The target, a DUF7344 domain-containing protein from Halomicrobium, presents a mostly helical site crowded with arginines. Each arginine offers both a positively charged tip and a long hydrocarbon stem, so a binder faces a problem at every position: whether to pair with the charge, cover the stem, or do both.

Target sequence: MTEHGSLPTDASDDKPDHVLRLLASETRRATLRELRSEPSRSLDALADAVADSGDVSVESTERLSRRLHHCHLPRLETAGVCRYDPDKSRVDYVGDETVEAVLSLLEE

Starting binder, a 92-residue miniprotein: PMYLRIFREKVKEANGDIDKLINAYYYLLKSTNNHDDHLYAVELVISNVPKKDAEDAADLIVDLFEDAFDDKPDEIAQVRELAYKLARERGQ

Computed backbone of the complex, before any changes:
Amino acid sequence: MTEHGSLPTDASDDKPDHVLRLLASETRRATLRELRSEPSRSLDALADAVADSGDVSVESTERLSRRLHHCHLPRLETAGVCRYDPDKSRVDYVGDETVEAVLSLLEE
Amino acid sequence: PMYLRIFREKVKEANGDIDKLINAYYYLLKSTNNHDDHLYAVELVISNVPKKDAEDAADLIVDLFEDAFDDKPDEIAQVRELAYKLARERGQ
Repeated sequence: MTEHGSLPTDASDDKPDHVLRLLASETRRATLRELRSEPSRSLDALADAVADSGDVSVESTERLSRRLHHCHLPRLETAGVCRYDPDKSRVDYVGDETVEAVLSLLEE
Repeated sequence: PMYLRIFREKVKEANGDIDKLINAYYYLLKSTNNHDDHLYAVELVISNVPKKDAEDAADLIVDLFEDAFDDKPDEIAQVRELAYKLARERGQ
């Protein structure tokens, strides 16, 4: 596993760059918006909400659930933005001040 | 190497289950920084997934590789090109 943001700290902090990478994903942005709206829900309910939002192109809710399960929710959890319990299929929004600030900027 | 043998074994044991195949791919990504092995793993996973799941597998492969090797844009591009090429071929 490669380290993220191994740049020197003399020019910039890695936190803003890491957050920009996190939020580069259209799916992760849509997921965060739904979690802000309803902070605790099952994986399937979250996938339905993201699919219904119209913010991402999805072929099926099942495919979206799989992408959330394998990649996006673990990435958001590592960033400290949510907690994901795959055994119980539960997602709980935690939030992060920097992530929320950057997300608001990208929304205009 | 041992991780390649284990990876192949995980692919065989997955028996076409896309979730198990993606778990095997993740194992391989964590086991090595060798880019040829990463490309080989793309080929093995997509050739073992049911045809109906090939595009989904390609999406998952790319998502995982981008997260694991986010500082290697040329390698990401190669994985993306190969994954979607193989998925299109498998769906034909």

The structures and binding effects described here are credible, but all are computed and none is measured.

In the starting model, the binder meets the target through helix 2, helix 4 and the loop that follows it. Each mutant is made from the best design so far and compared with it.

L60→Q/A68→F is predicted to impair binding severely. Binder L60, in helix 4, lies against target R66, R67 and H70, whereas A68 has no lasting partner. The mutant cannot be placed reliably on the target. A polar amide may be a poor substitute for leucine in this hollow, although the bulk added at 68 could also be responsible.

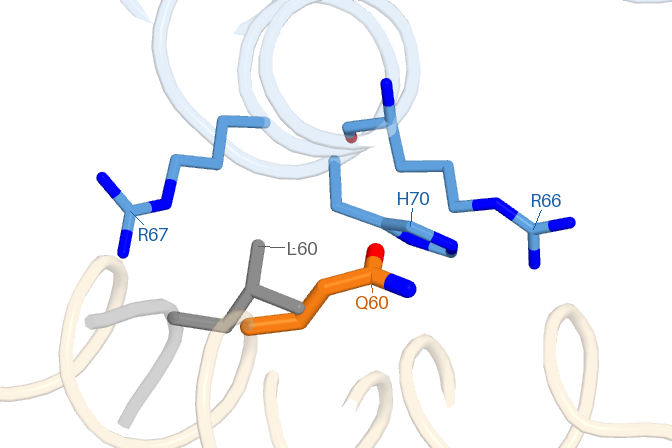
L60→Q beside target R66, R67 and H70, with the old side chain gray, the new one orange and target residues blue. Only one of the repeated predictions is pictured each time, with dashes for its possible hydrogen bonds; the text counts only contacts that most of the models share.

D63→Y/D67→K is predicted to destabilize the complex greatly. Binder D63 forms a salt bridge with target R67 and touches target C71, while D67 pairs with target R28 and R75. No dependable bound structure emerges. Removing both acids and bringing a lysine toward the arginines plausibly turns attraction into repulsion.

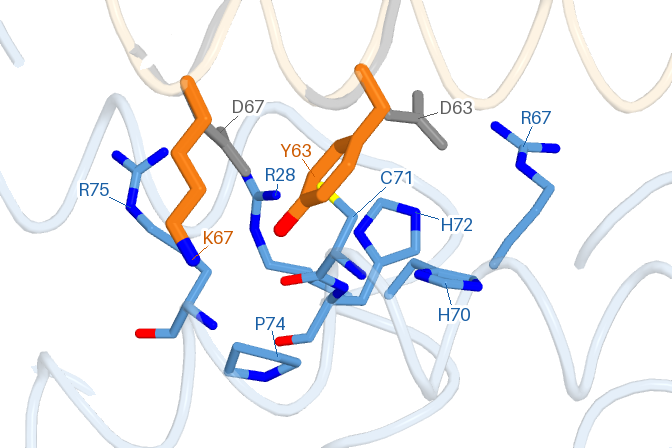
D63→Y/D67→K, overlaid on the earlier pose, with target residues including R28, R67, C71 and R75.

The mutant I22→T/D63→A is predicted to impair binding. Binder I22, in helix 2, rests on target H70, and threonine offers that ring less nonpolar surface. Alanine at 63 cannot keep the salt bridge to target R67. Either loss could matter, and the mutant's placement is too uncertain to distinguish them.

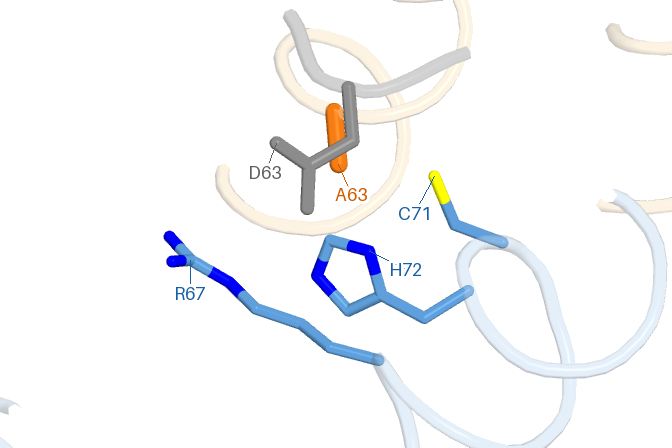
D63→A with target R67, C71 and H72.

With D19→E/D56→R, a large loss of binding is predicted. Binder D19 pairs with target R66 and hydrogen-bonds to target H70, and D56 bridges target R63 and R66. The new contacts cannot be trusted, but an arginine among arginines is a likely source of repulsion. The longer acid at 19 may contribute too.

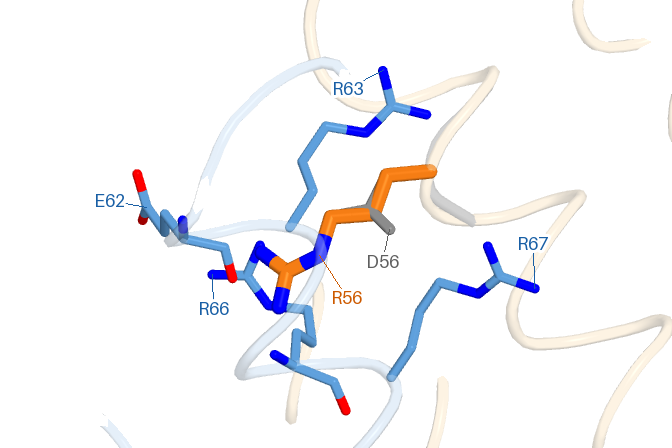
D56→R, overlaid on the earlier pose, near target E62, R63, R66 and R67.

D19→E/F69→E is also predicted to impair binding severely, leaving no well-defined complex. Binder F69 sits in a loop without a regular target partner, so its replacement might act through the binder's own fold. D19→E has now appeared in two poor mutants, which casts suspicion on it without isolating its effect.

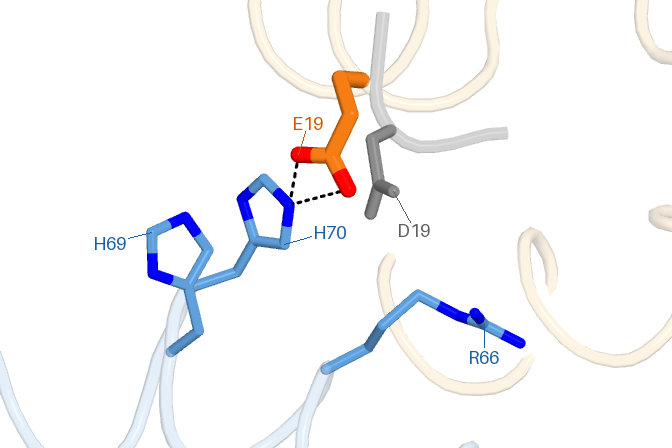
D19→E beside target R66, H69 and H70.

I18→Q/E55→W is predicted to destabilize the complex sharply. Binder I18, in helix 2, leans on target R66, while E55, in helix 4, only grazes target R63. Glutamine may cover the arginine stem less well than isoleucine, but with a second replacement and no reliable structure, this remains conjecture.

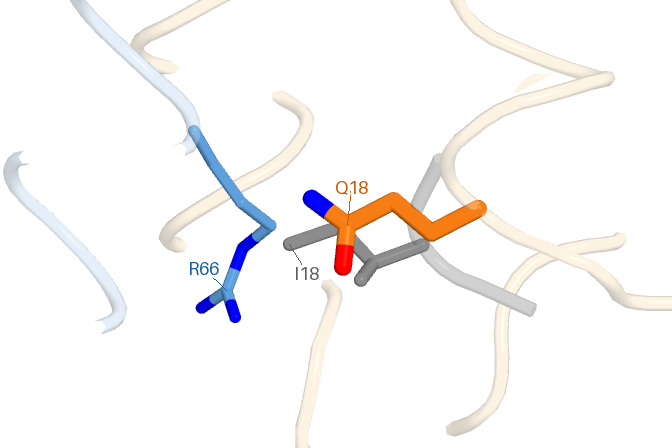
I18→Q next to target R66.

The single replacement D67→W is predicted to improve binding greatly. The aspartate in helix 4 gives up its salt bridges to target R28 and R75, the binder shifts, and the tryptophan settles against target P74, R75 and T78. A broad indole ring can cover proline, an arginine stem and a threonine methyl together. That burial is probably worth more here than ion pairs, which must compete with water. This mutant becomes the best design so far.

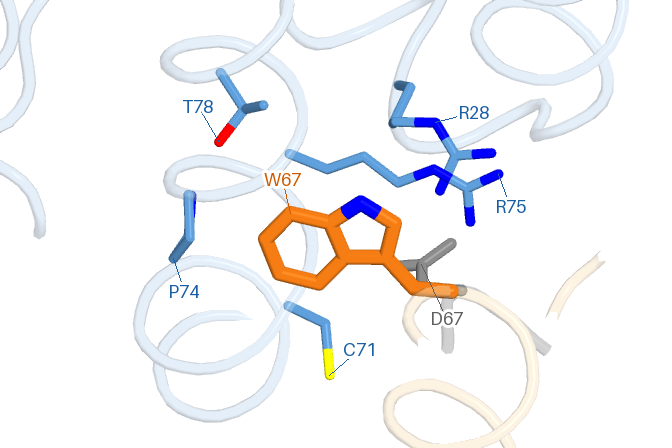
D67→W among target R28, C71, P74, R75 and T78.

W67→E is predicted to impair binding heavily. The binder moves again, and glutamate touches target R75 and forms a salt bridge with it, but contact with target P74 and T78 is lost. Both acids thus fall far short of tryptophan, suggesting that this spot rewards coverage over charge. W67 stays.

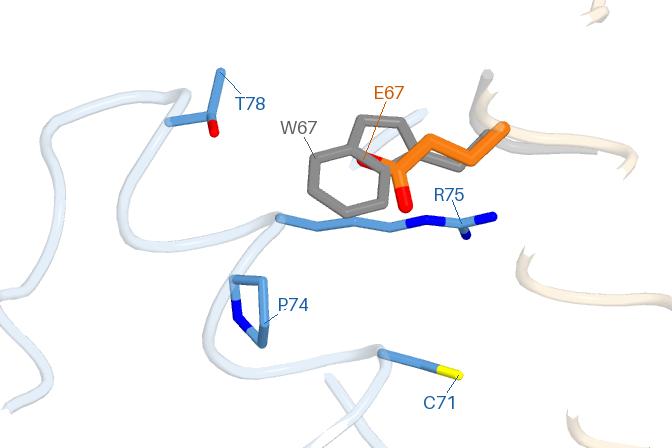
W67→E with target C71, P74, R75 and T78.

D63→A/D70→Y is predicted to stabilize the complex. Binder D63, which in the current pose merely touches target C71, becomes an alanine with a backbone hydrogen bond to target R75. In the loop, Y70 lies against target R21 in place of a salt bridge. As the binder shifts, W67 leaves target P74 and T78 and also reaches target R21. Aromatic cover for that arginine may explain the gain, though neither replacement is tested alone. Both are carried forward.

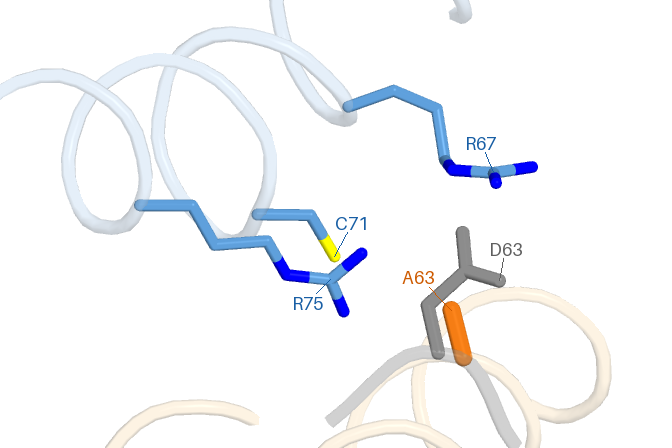
D63→A near target R67, C71 and R75.

For N23→F/K52→T, the prediction is a much less stable complex. Before and after, binder position 23 only brushes target H70, and position 52 target R63, so the local contacts explain little. The whole binder moves, however: W67 returns from target R21 to target P74 and T78, and A63 loses its backbone hydrogen bond. This rearrangement may be the cost.

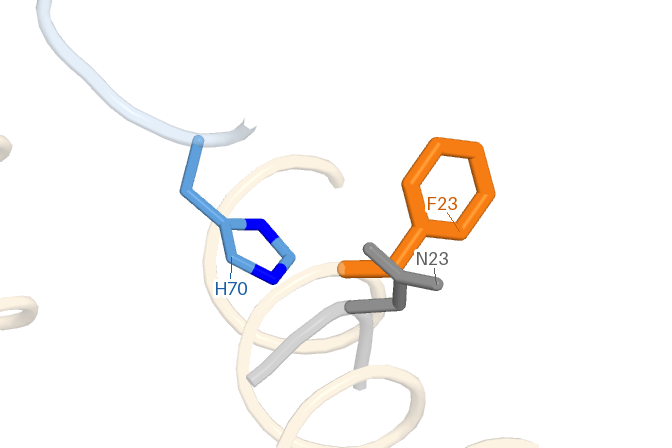
N23→F beside target H70.

I22→R is predicted to impair binding drastically. In place of the isoleucine against target H70 stands a long, positive side chain, and the binder no longer finds a convincing position. This lone replacement suggests that arginine is too large here, or is repelled by the basic surface.

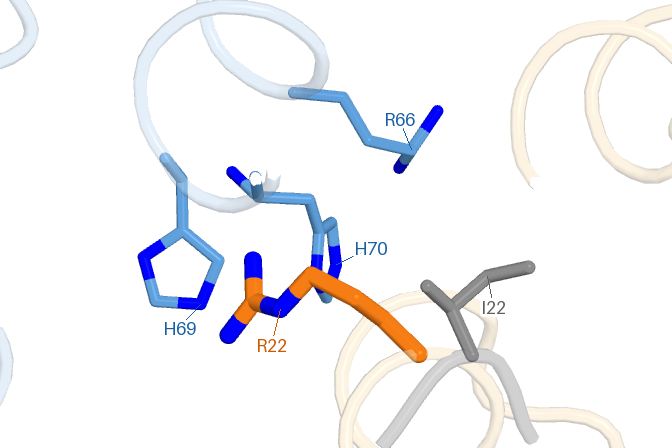
I22→R, overlaid on the earlier pose, with target R66, H69 and H70.

D19→N/I22→E is predicted to destabilize the complex greatly, and the bound arrangement is again uncertain. Asparagine lacks the charge that binder D19 offers target R66, and glutamate puts a charge where isoleucine meets target H70. Every mutant with a more polar residue at 22 has fared worse, consistent with a need for hydrophobic contact, although only arginine is tested alone.

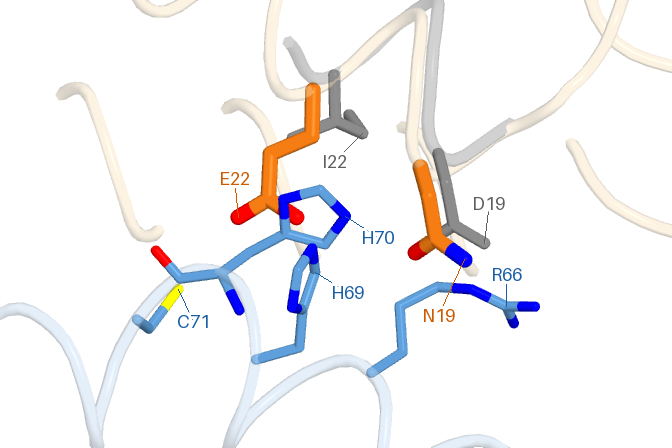
D19→N/I22→E, overlaid on the earlier pose, facing target R66, H69, H70 and C71.

D56→E/A63→D is predicted to improve binding. In the best design so far, binder D56 touches target R63 but forms a salt bridge only with target R66. The longer glutamate lies along both arginines and pairs with both. The restored D63 keeps the backbone hydrogen bond, adds salt bridges to target R67 and R75, and touches target C71. A close approach of like charges, binder E55 and target E59, also disappears. Better charge pairing probably underlies the gain, and both replacements are kept.

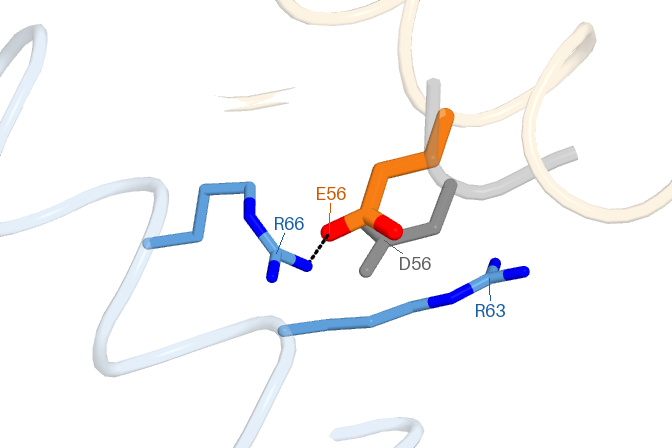
D56→E with target R63 and R66.

N33→D/A68→D is predicted to leave binding essentially unchanged. Binder N33, in a loop, skims target T2 and L7, and A68 skims target L7. Neither aspartate finds a steady partner, so negative charge seems to add little unless it meets a base. The replacements are not retained.

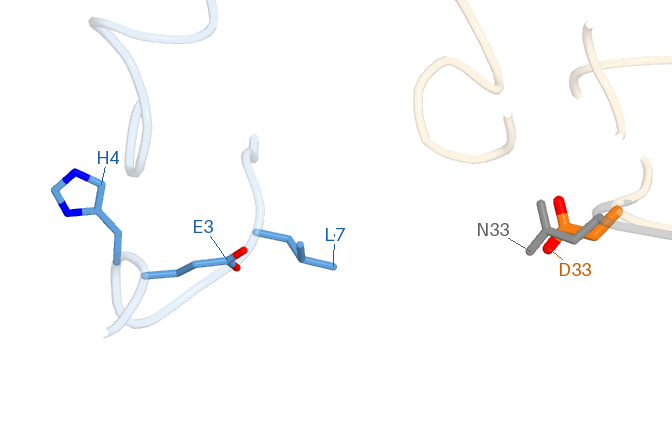
N33→D near target E3, H4 and L7.

K30→I/L60→Q is predicted to impair binding severely, with no trustworthy placement of the binder. Binder K30 has no regular target contact, whereas L60 nestles against target R66 and R67. Both mutants containing L60→Q fare very poorly, making the loss of leucine the likelier cause, though it is never isolated.

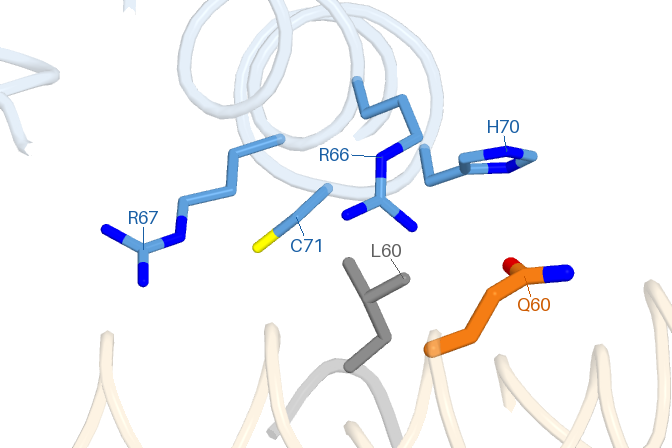
L60→Q among target R66, R67, H70 and C71.

D63→H/F69→Y is predicted to destabilize the complex strongly. Histidine touches and hydrogen-bonds to target R67 and keeps the backbone bond to target R75, but the salt bridges to these arginines vanish. Binder Y69 gains a hydrogen bond to the backbone of target G5. A reasonable reading is that these neutral contacts cannot repay the lost charge pairing.

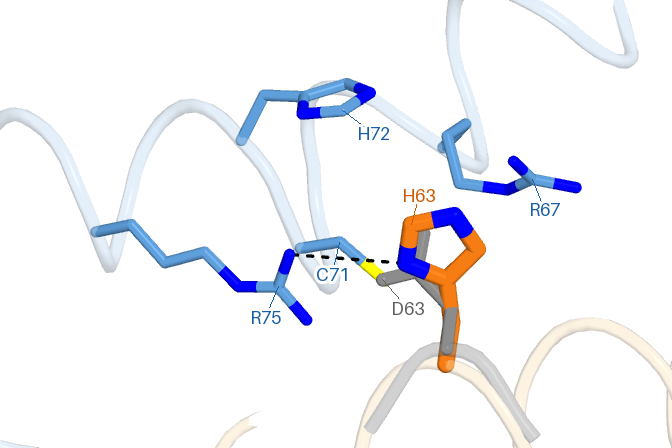
D63→H with target R67, C71, H72 and R75.

T32→K makes no appreciable difference to predicted binding. Neither side chain at this binder loop position engages the target steadily, so the added positive charge is presumably too distant to matter. T32 remains.

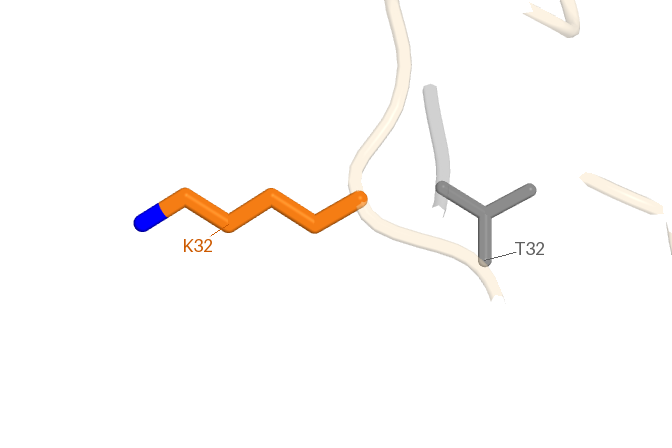
T32→K, with the old binder overlaid on the new pose and no target residue near enough to draw.

With K72→H, the complex is predicted to be about as stable as before. The pose shifts, but this binder loop residue has no persistent target contact as either lysine or histidine. The best design so far is unchanged.

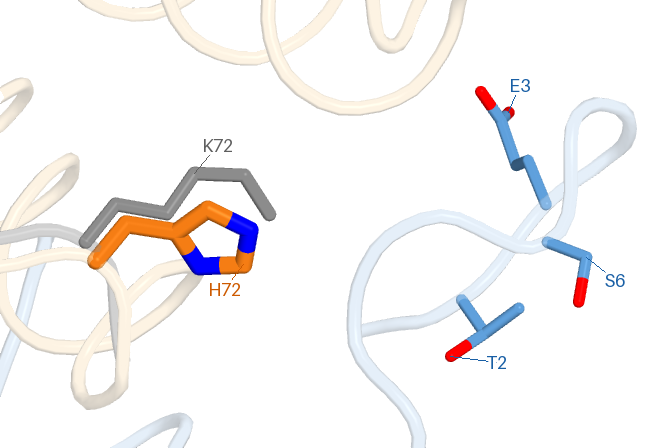
K72→H near target T2, E3 and S6.

E56→W is predicted to impair binding. Tryptophan still lies against target R63 and R66 but cannot form salt bridges. Binder D53 picks up a bridge to target R63, while L60 loses target R66, and D63 and L64 lose target C71. Unlike position 67, this position appears to need the charge, and the bulky ring may also loosen neighboring contacts. E56 is retained.

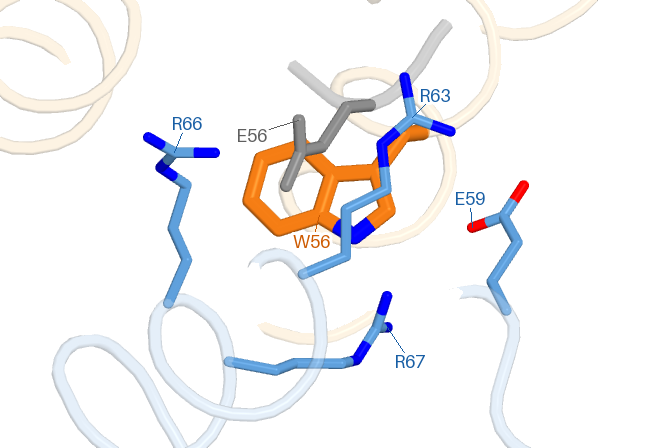
E56→W beside target E59, R63, R66 and R67.

The best design overall carries D56→E/D67→W/D70→Y. It is predicted to bind far better than the start, with a confidently modelled interface.

Its sequence: PMYLRIFREKVKEANGDIDKLINAYYYLLKSTNNHDDHLYAVELVISNVPKKDAEEAADLIVDLFEWAFYDKPDEIAQVRELAYKLARERGQ

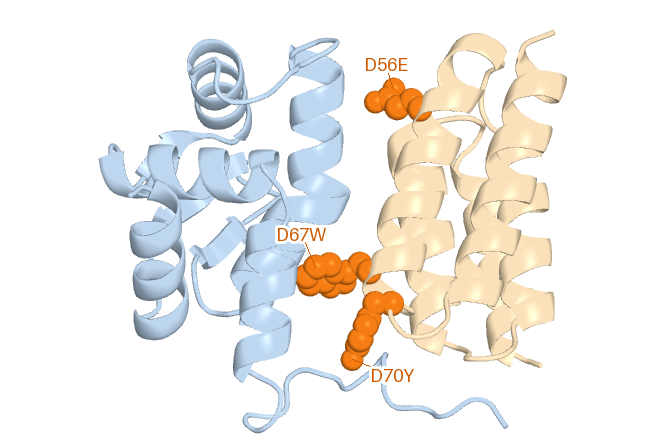
The whole final complex, with the target pale blue, the binder pale orange and side chains that differ from the start as orange spheres.

The predictions favor a binder that treats the arginines differently along the site. Acids suit three positions: E56 between target R63 and R66, D63 between target R67 and R75, and D19 beside target R66 and H70. Aliphatic side chains fill the space around them, with I18 on target R66, I22 on target H70, L60 on target R66 and R67, and L64 on target C71. At the end of helix 4 and just beyond, aromatic rings are favored. W67, the best-supported choice, covers target R21, L22 and R75 and makes a backbone hydrogen bond to target R21, while Y70, supported only as part of a pair, adds cover on that same arginine.

The predictions argue against an acid at binder position 67, polar or charged residues in place of I22 and probably L60 and I18, and positive charges facing the arginines. They also discourage trading the well-paired acids at 56 and 63 for rings. The changes tried at loop positions 32, 33 and 72 offer no predicted benefit.